Side-chain swaps in a minibinder against a bacterial ATP-binding protein

The starting design was an 86-residue helical minibinder, set against a bacterial ATP-binding protein, or possibly one domain of it. None of these binders was made or assayed, and every structure and binding effect described here was computed.

Target sequence: MTESGNLHILFGPQGAGKTTYARGLAEQRRALTFSIDEWMQRLYGPDLPHPIEFAWLKERLERCHGQIWLVAQQALRSGADVVLDLGLQRRAERTRYLELAQPYPSRTYFVDAPLDLRRRRVTERNAQRGETFSFQVTPEMFDFMETFYEAPDEAELATVSHICRTSA

Starting design: SADESPLFLAVLTMLSYAGELERRGEDNIPPEERARMDAAADKAADFFLAIAKKHGIVVDLTPEDMRKMTGKELDALGKDVLRRMR

In silico complex, binder last:
């Protein structure tokens, strides 16, 4: 095993099913999966301020992103495949990770689902808190978070390796 | 704009505040905890207002006014400012 492993980068809106897709892909590839939500929950979930504080959240998200990337590279260099489930809601974030990925063979995966389904998944997830990093997401919070999401345009979609549209 | 992520997080903080007040009921929150919640919301509101002012967007509200807004009102305000920044 002298070659780098393959890097698999997921993106898509909240509630699209990225975590489920990542799990299946990791099983298929025998890959290590890195989830921003799992790292945040494991490291910081018990300390989550109520209400959420943006400086607290931003700093810890940045720490997790940095540490995840360092560990992911070690896995890749040792020949293991890596799946990244890091949110990547903004195009600038996707561009940044594509730049970081340059030394490695990589593929990108756009995971999407209809808005009504995603809203239901996210708001119903509140009743099952504690497994992944999450805070209570009101419908207003979901709708506002949707405005932050930058869907890929036609040019970006043309560069995506896989498009996965989930349903019920 | 580099200010969109900080604005988003400030609005999210204020929405979380409004949601917590509604979920728990204001009378059920111990005074010391309420003071800390109010301070966090005020800090987010101050930051939101500063970003809006930086971009020439007039928001005729104080942080105290914003603490009293509903989640629907905060969502609408945040969306309006974000749109106008673009």
């Amino acid at each position: 095993m002298t070659e780098s492993g393959n890097l698999h980068i997921l993106f898509g809106p909240q509630g699209a099913g990225k975590t489920t897709y990542a799990r299946g892909l990791a099983e298929q590839r025998r890959a290590l999966t890195f989830s921003i939500d799992e790292w945040m929950q494991r490291l910081y979930g018990p300390d989550l301020p109520h209400p959420i504080e943006f400086a607290w959240l931003k700093e810890r998200l940045e720490r997790c992103h940095g540490q995840i990337w360092l560990v992911a590279q070690q896995a890749l260099r040792s020949g293991a495949d890596v799946v990244l489930d890091l949110g990547l809601q903004r195009r600038a974030e996707r561009t940044r990770y594509l730049e970081l990925a340059q030394p490695y063979p990589s593929r990108t995966y756009f995971v999407d689902a209809p808005l009504d389904l995603r809203r239901r998944r996210v708001t119903e997830r509140n009743a099952q808190r504690g497994e992944t990093f999450s805070f209570q997401v009101t419908p207003e919070m979901f709708d506002f978070m949707e405005t932050f999401y930058e869907a890929p345009d036609e040019a970006e979609l043309a560069t995506v390796s896989h498009i996965c549209r989930t349903s019920a | 704009s580099a200010d969109e992520s900080p604005l988003f997080l400030a609005v999210l903080t204020m929405l979380s505040y409004a949601g917590e007040l509604e979920r728990r009921g204001e009378d059920n929150i111990p005074p010391e905890e309420r003071a800390r919640m109010d301070a966090a919301a005020d800090k987010a509101a101050d930051f939101f207002l500063a970003i809006a002012k930086k971009h020439g967007i007039v928001v005729d509200l104080t942080p105290e006014d914003m603490r009293k807004m509903t989640g629907k009102e905060l969502d609408a305000l945040g969306k309006d400012v974000l749109r106008r920044m673009r």

The binder's first helix lay across two patches of the target. On one side, binder F8, V11, L12 and L15 covered a helical, largely hydrophobic face made of target M141, F144, M145 and F148. On the other, binder L9, T13, S16 and Y17 met the target's stretch from P51 to K58, with T13 and S16 hydrogen-bonding to its backbone. The second helix added contacts with that stretch, while the fourth ran along target E140, D143, F144 and T147. Each variant was built on the running best and compared with it.

Variant 1. K72N changed a lysine in the binder's fourth helix that had rested against target E140. The predicted association deteriorated sharply, and no reliable bound arrangement emerged. Asparagine is shorter than lysine and uncharged, so it probably gave up both the reach to E140 and a favorable charge beside an acidic part of the target. The starting design remained the running best.

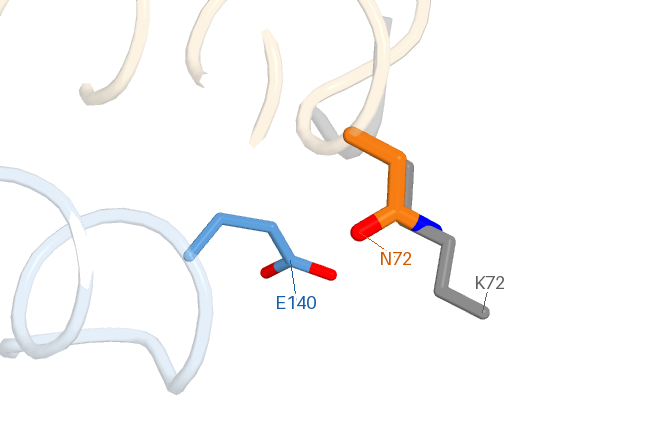
K72N beside target E140, with the old side chain in gray, the new one in orange and target residues in blue. Here and below, any dashes link polar atoms that lie close in one sampled model; the text counts only contacts that most of the models share.

Variant 2. L15N replaced a first-helix leucine that had leaned on target M141 and F144. The prediction classed the swap as affinity-reducing, and it was dropped. The binder settled in a different pose, with N15 against target F54. A polar amide is a poor partner for methionine and phenylalanine, which suggested that the leucine had helped hold the helix in place.

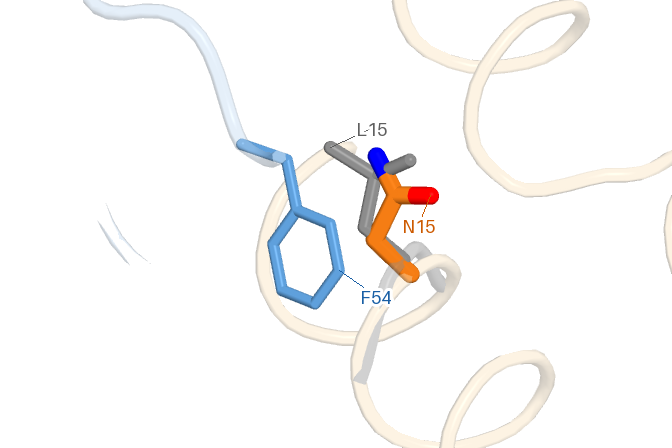
L15N near target F54, with the old binder laid onto the new pose.

Variant 3. M37F/G71N altered a second-helix methionine that had touched target P51 and a fourth-helix glycine that had only grazed target E140. The computed outcome for engagement of the target was a large loss, and the pair was discarded. The complex could not be placed with confidence. A rigid ring may have fitted P51 less well than flexible methionine, or a side chain at 71 may have crowded E140, but the effects could not be separated.

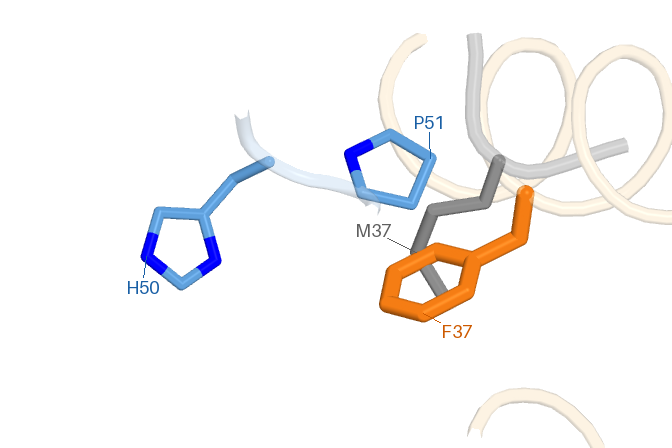
M37F with target H50 and P51.

Variant 4. S5H/F8H/L9F changed three first-helix residues. S5 had brushed target F148, F8 had nestled among F144, M145 and F148, and L9 had lain against F54 and K58. Relative to the running best, this variant was predicted to bind far worse and was set aside. No dependable pose remained to inspect. A polar histidine in the hydrophobic cluster around position 8 was a plausible cause, though it was not tried alone.

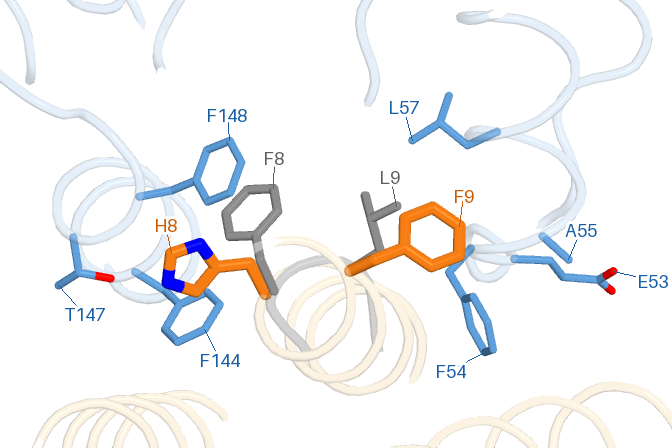
L9F and F8H near target F54, F144 and F148, with the variant laid onto the earlier design's pose.

Variant 5. F47Y added a hydroxyl to a second-helix ring that had contacted target F54. The modelled association weakened, so the swap was not kept. Y47 made no consistent contact with the target. The hydroxyl may have shifted the ring or its neighbors, but the contacts did not establish why that mattered.

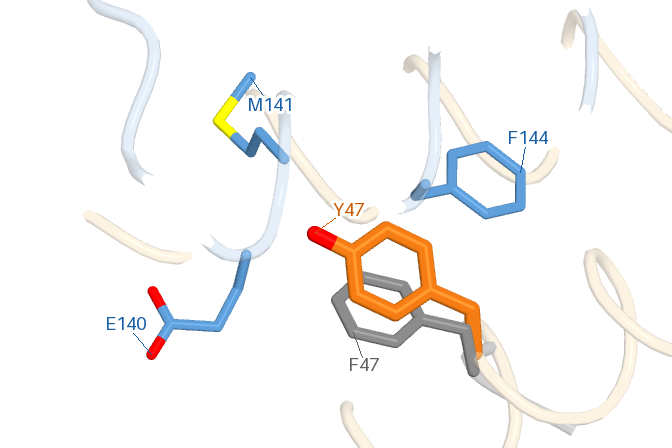
F47Y with target E140, M141 and F144, and the old binder laid onto the new pose.

Variant 6. E4R/F8R/M37R placed arginines at three binder positions. E4 had formed a salt bridge with target R90, F8 had sat on the F144, M145 and F148 face, and M37 had met P51. The set was classed as strongly affinity-reducing in the prediction and was rejected. It gave no trustworthy bound structure. Likely liabilities included a positive charge facing R90 and charged groups on two nonpolar contacts, with no way to apportion the blame.

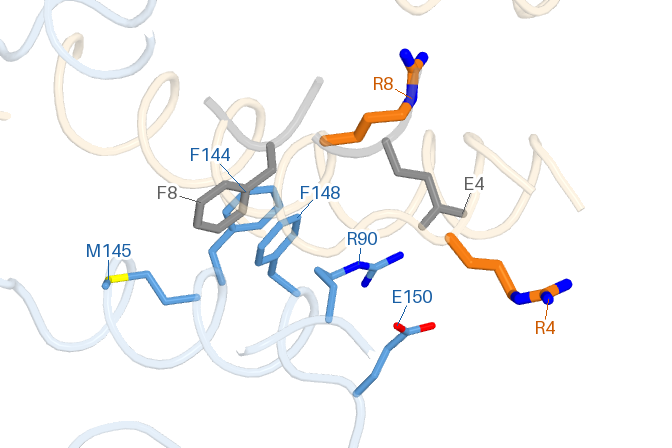
F8R and E4R near target R90, F144, M145 and F148, with the variant laid onto the earlier design's pose.

Variant 7. S5E/R24K/D75L combined two first-helix swaps with one in the fourth. S5 had just reached target F148, and R24 had no regular partner on the target. D75 had touched target F144 and hydrogen-bonded to its backbone, while sitting close to the like charge of D143. The predicted result was a large improvement, and all three swaps entered the running best. E5 formed a salt bridge with target K58 and lay against F148, while K24 stayed clear of the interface. L75 spread over target E140, D143 and F144, and binder L15 gained a contact with E140. The new ion pair and the exchange of a repelled carboxylate for nonpolar surface were both plausible contributors, although neither was isolated.

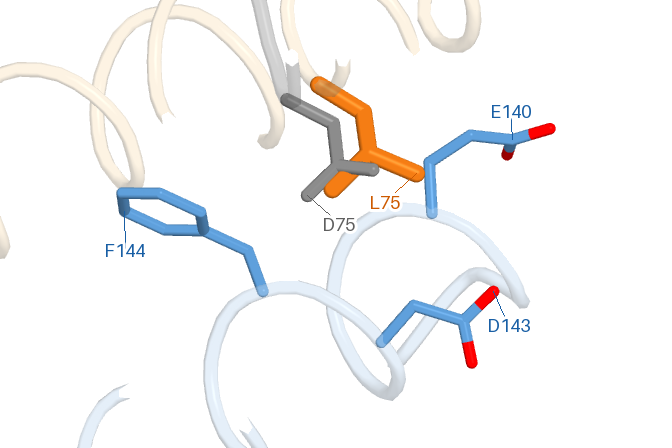
D75L with target E140, D143 and F144.

Variant 8. L9F, this time alone, enlarged a first-helix residue resting on target F54. It was expected to bind about as well as the running best, which kept its leucine. F9 met the same F54 and found no new partner. The site appeared to accept either hydrophobic side chain, making L9F a less likely culprit in variant 4, although the surrounding design had since changed.

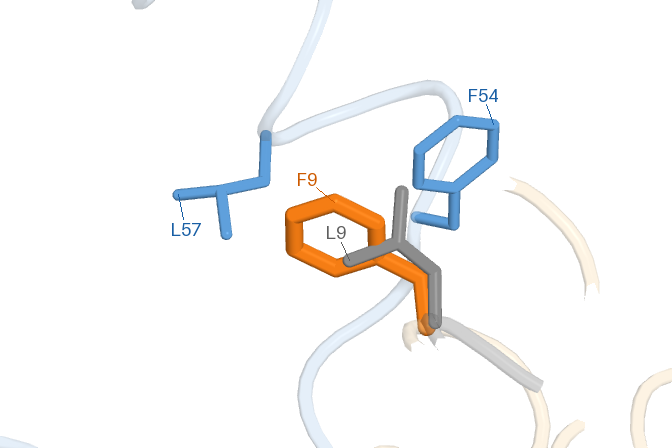
L9F with target F54 and L57.

Variant 9. S16L replaced a first-helix serine that had touched target I52 and hydrogen-bonded to its backbone. The computed association worsened, and serine was retained. L16 reached target I52, F135 and M141, but the hydrogen bond vanished and binder Y17 lost contact with target P51. The added hydrophobic surface apparently did not repay the loss of a small polar residue that fitted closely against the loop.

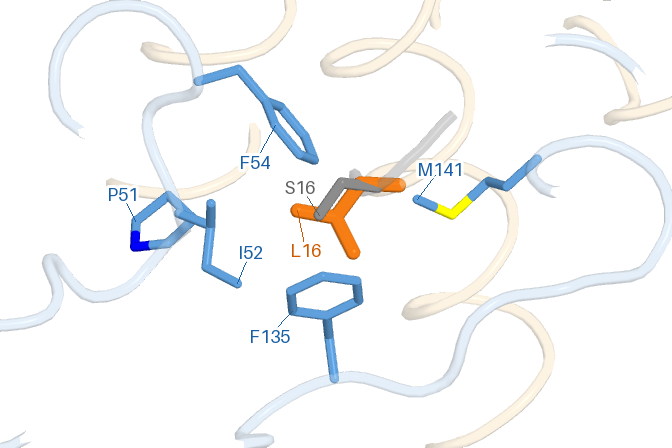
S16L with target P51, I52, F54, F135 and M141.

Variant 10. E5D/G71E/L75F shortened the binder glutamate that had paired with target K58 and touched F148. It also changed G71, at the fringe of target E140, and L75, which had covered E140, D143 and F144. The predicted classification was affinity-reducing, and none of the swaps was kept. D5 no longer bridged to K58 and only skimmed F148. E71 hydrogen-bonded to target T138 but brought its negative charge next to E140, while F75 held only D143 and F144. Binder L82 gained target F144, but the links from binder E4 to R90 and L15 to E140 disappeared. Lost reach at 5, repulsion at 71 and altered shape at 75 could each have contributed.

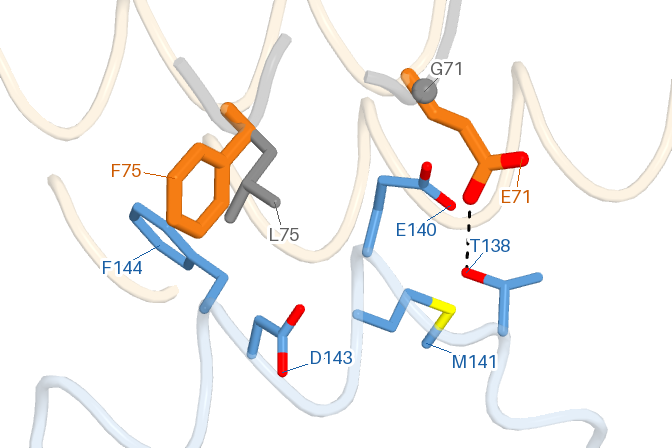
L75F and G71E with target T138, E140, D143 and F144.

Variant 11. E4R/A40N/L75D changed the binder's partner for target R90, a second-helix alanine against P51 and E53, and the leucine over E140, D143 and F144. Predicted engagement suffered a large loss, leaving the running best unchanged. R4 had no lasting target contact, N40 kept only E53, and D75 made just marginal contact with the leucine's three partners. Binder L82 again picked up F144, while L15 lost E140. Returning a carboxylate to this acidic patch probably hurt, consistent with variant 7, but the other swaps may have shared the cost.

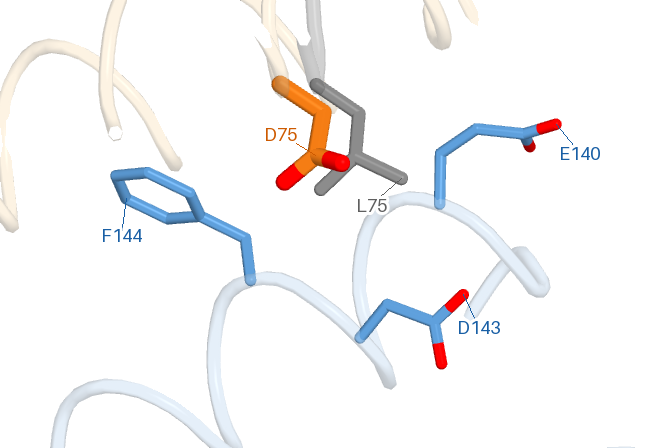
L75D with target E140, D143 and F144.

Variant 12. F8M exchanged the first-helix ring lying against target F144, M145 and F148 for a flexible thioether chain. Relative to the running best, it was predicted to bind better, and it was carried forward. M8 kept F144 and F148, and binder L82 came into contact with F148. The binder lost the contact from position 8 to M145, that from E5 to F148, and the salt bridge from E4 to R90, so that bridge appeared dispensable. Methionine may have fitted the target's rings more easily while remaining hydrophobic, unlike the histidine and arginine tried earlier.

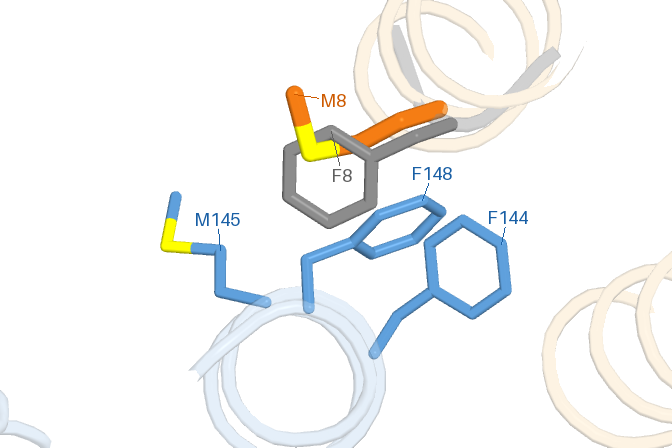
F8M with target F144, M145 and F148.

Variant 13. A40M/L75I lengthened the binder alanine beside target P51 and E53 and rearranged the branching of the leucine on E140, D143 and F144. The modelled association declined, and the pair was dropped. M40 kept the same partners, whereas I75 lost D143. Binder E20 gained target H50 and P51 and L82 gained F144, but L15 again lost E140. Isoleucine branches nearer the backbone and may have covered this patch less well, though A40M could also have been responsible.

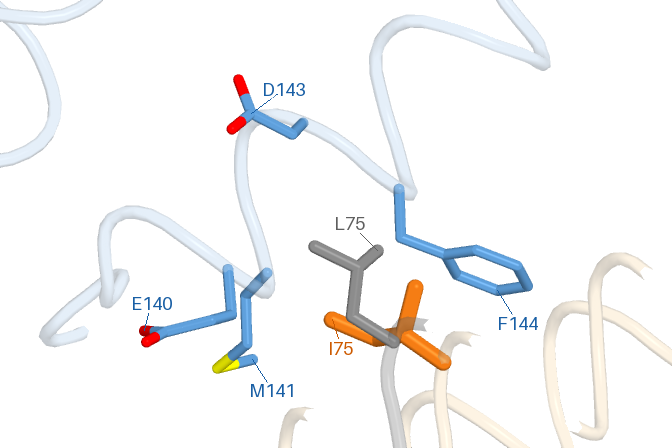
L75I with target E140, M141, D143 and F144.

Variant 14. E4K/E20R reversed two charges on the first helix. E4 by then only brushed target R90 and F148, and E20 lightly touched H50 and P51. The calculation classed the pair as affinity-reducing, so both glutamates stayed. K4 retained a faint contact with F148, and R20 one with H50. Such slight contacts explained little, although a positive charge near R90 may have been unfavorable.

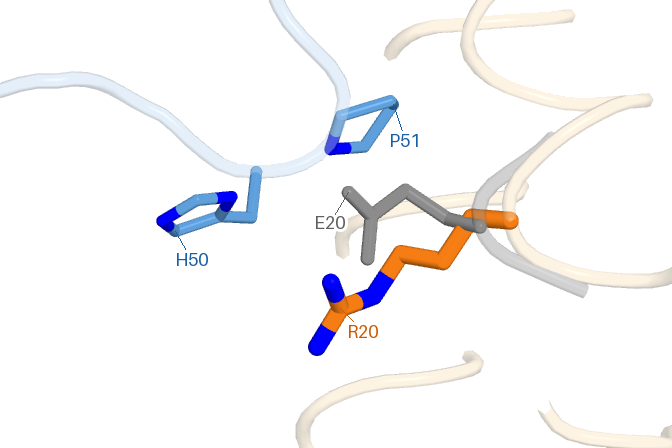
E20R with target H50 and P51.

Variant 15. A39K/F47K put lysines at two second-helix positions. Neither old residue had a persistent target contact in the running best, F47 having lost its earlier hold on target F54. The predicted outcome for engagement was an improvement, and both swaps were kept. Neither lysine made regular contact with the target, so the contacts did not explain the gain. An indirect effect on the binder's helices or overall charge was possible.

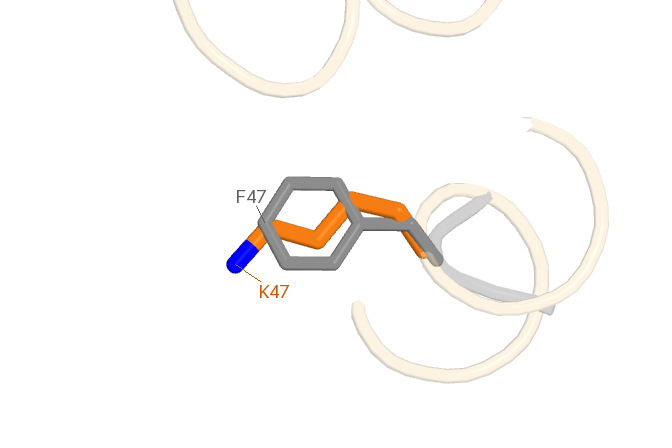
F47K, with no target residue close enough to be drawn.

Variant 15 was the best design overall, carrying S5E/F8M/R24K/A39K/F47K/D75L. It was predicted to bind far better than the start, with a confidently modelled interface.

Final design: SADEEPLMLAVLTMLSYAGELERKGEDNIPPEERARMDKAADKAADKFLAIAKKHGIVVDLTPEDMRKMTGKELLALGKDVLRRMR

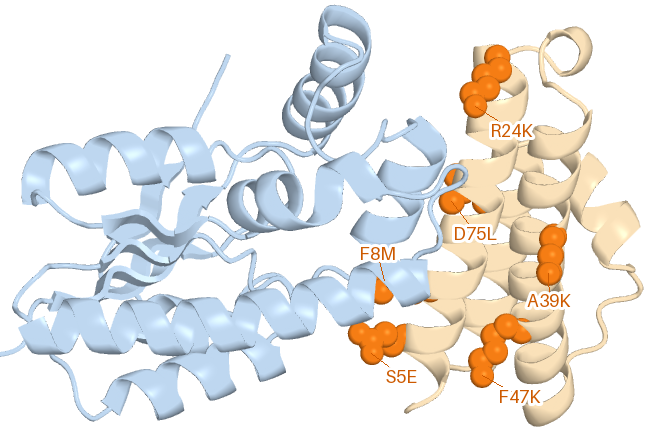
The final complex, with the target in pale blue, the binder in pale orange and side chains that differ from the start as orange spheres.

The predictions favored a hydrophobic first-helix face, with binder M8, V11, L12 and L15 covering target M141, F144, M145 and F148. Methionine did better than phenylalanine at 8, while leucine and phenylalanine served equally at 9 against target F54. Binder T13 and S16 supplied hydrogen bonds to the backbone of target I52 and F54, and small, polar serine was preferred to leucine at 16. Along the target's acidic edge, the favored arrangement was lysine at binder 72 beside E140 and leucine at 75 across E140, D143 and F144, with K79 and L82 extending the contact to T147 and F148. Glutamate at binder 5 had the length to pair with target K58.

The clearest things to avoid, by these predictions, were asparagine at binder 15 or 72, leucine at 16 and, in the starting design, tyrosine at 47. Polar or charged residues at 8, positive charge at 4, acids at 71 or 75 and a shortened acid at 5 were also disfavored, though only in combination with other swaps.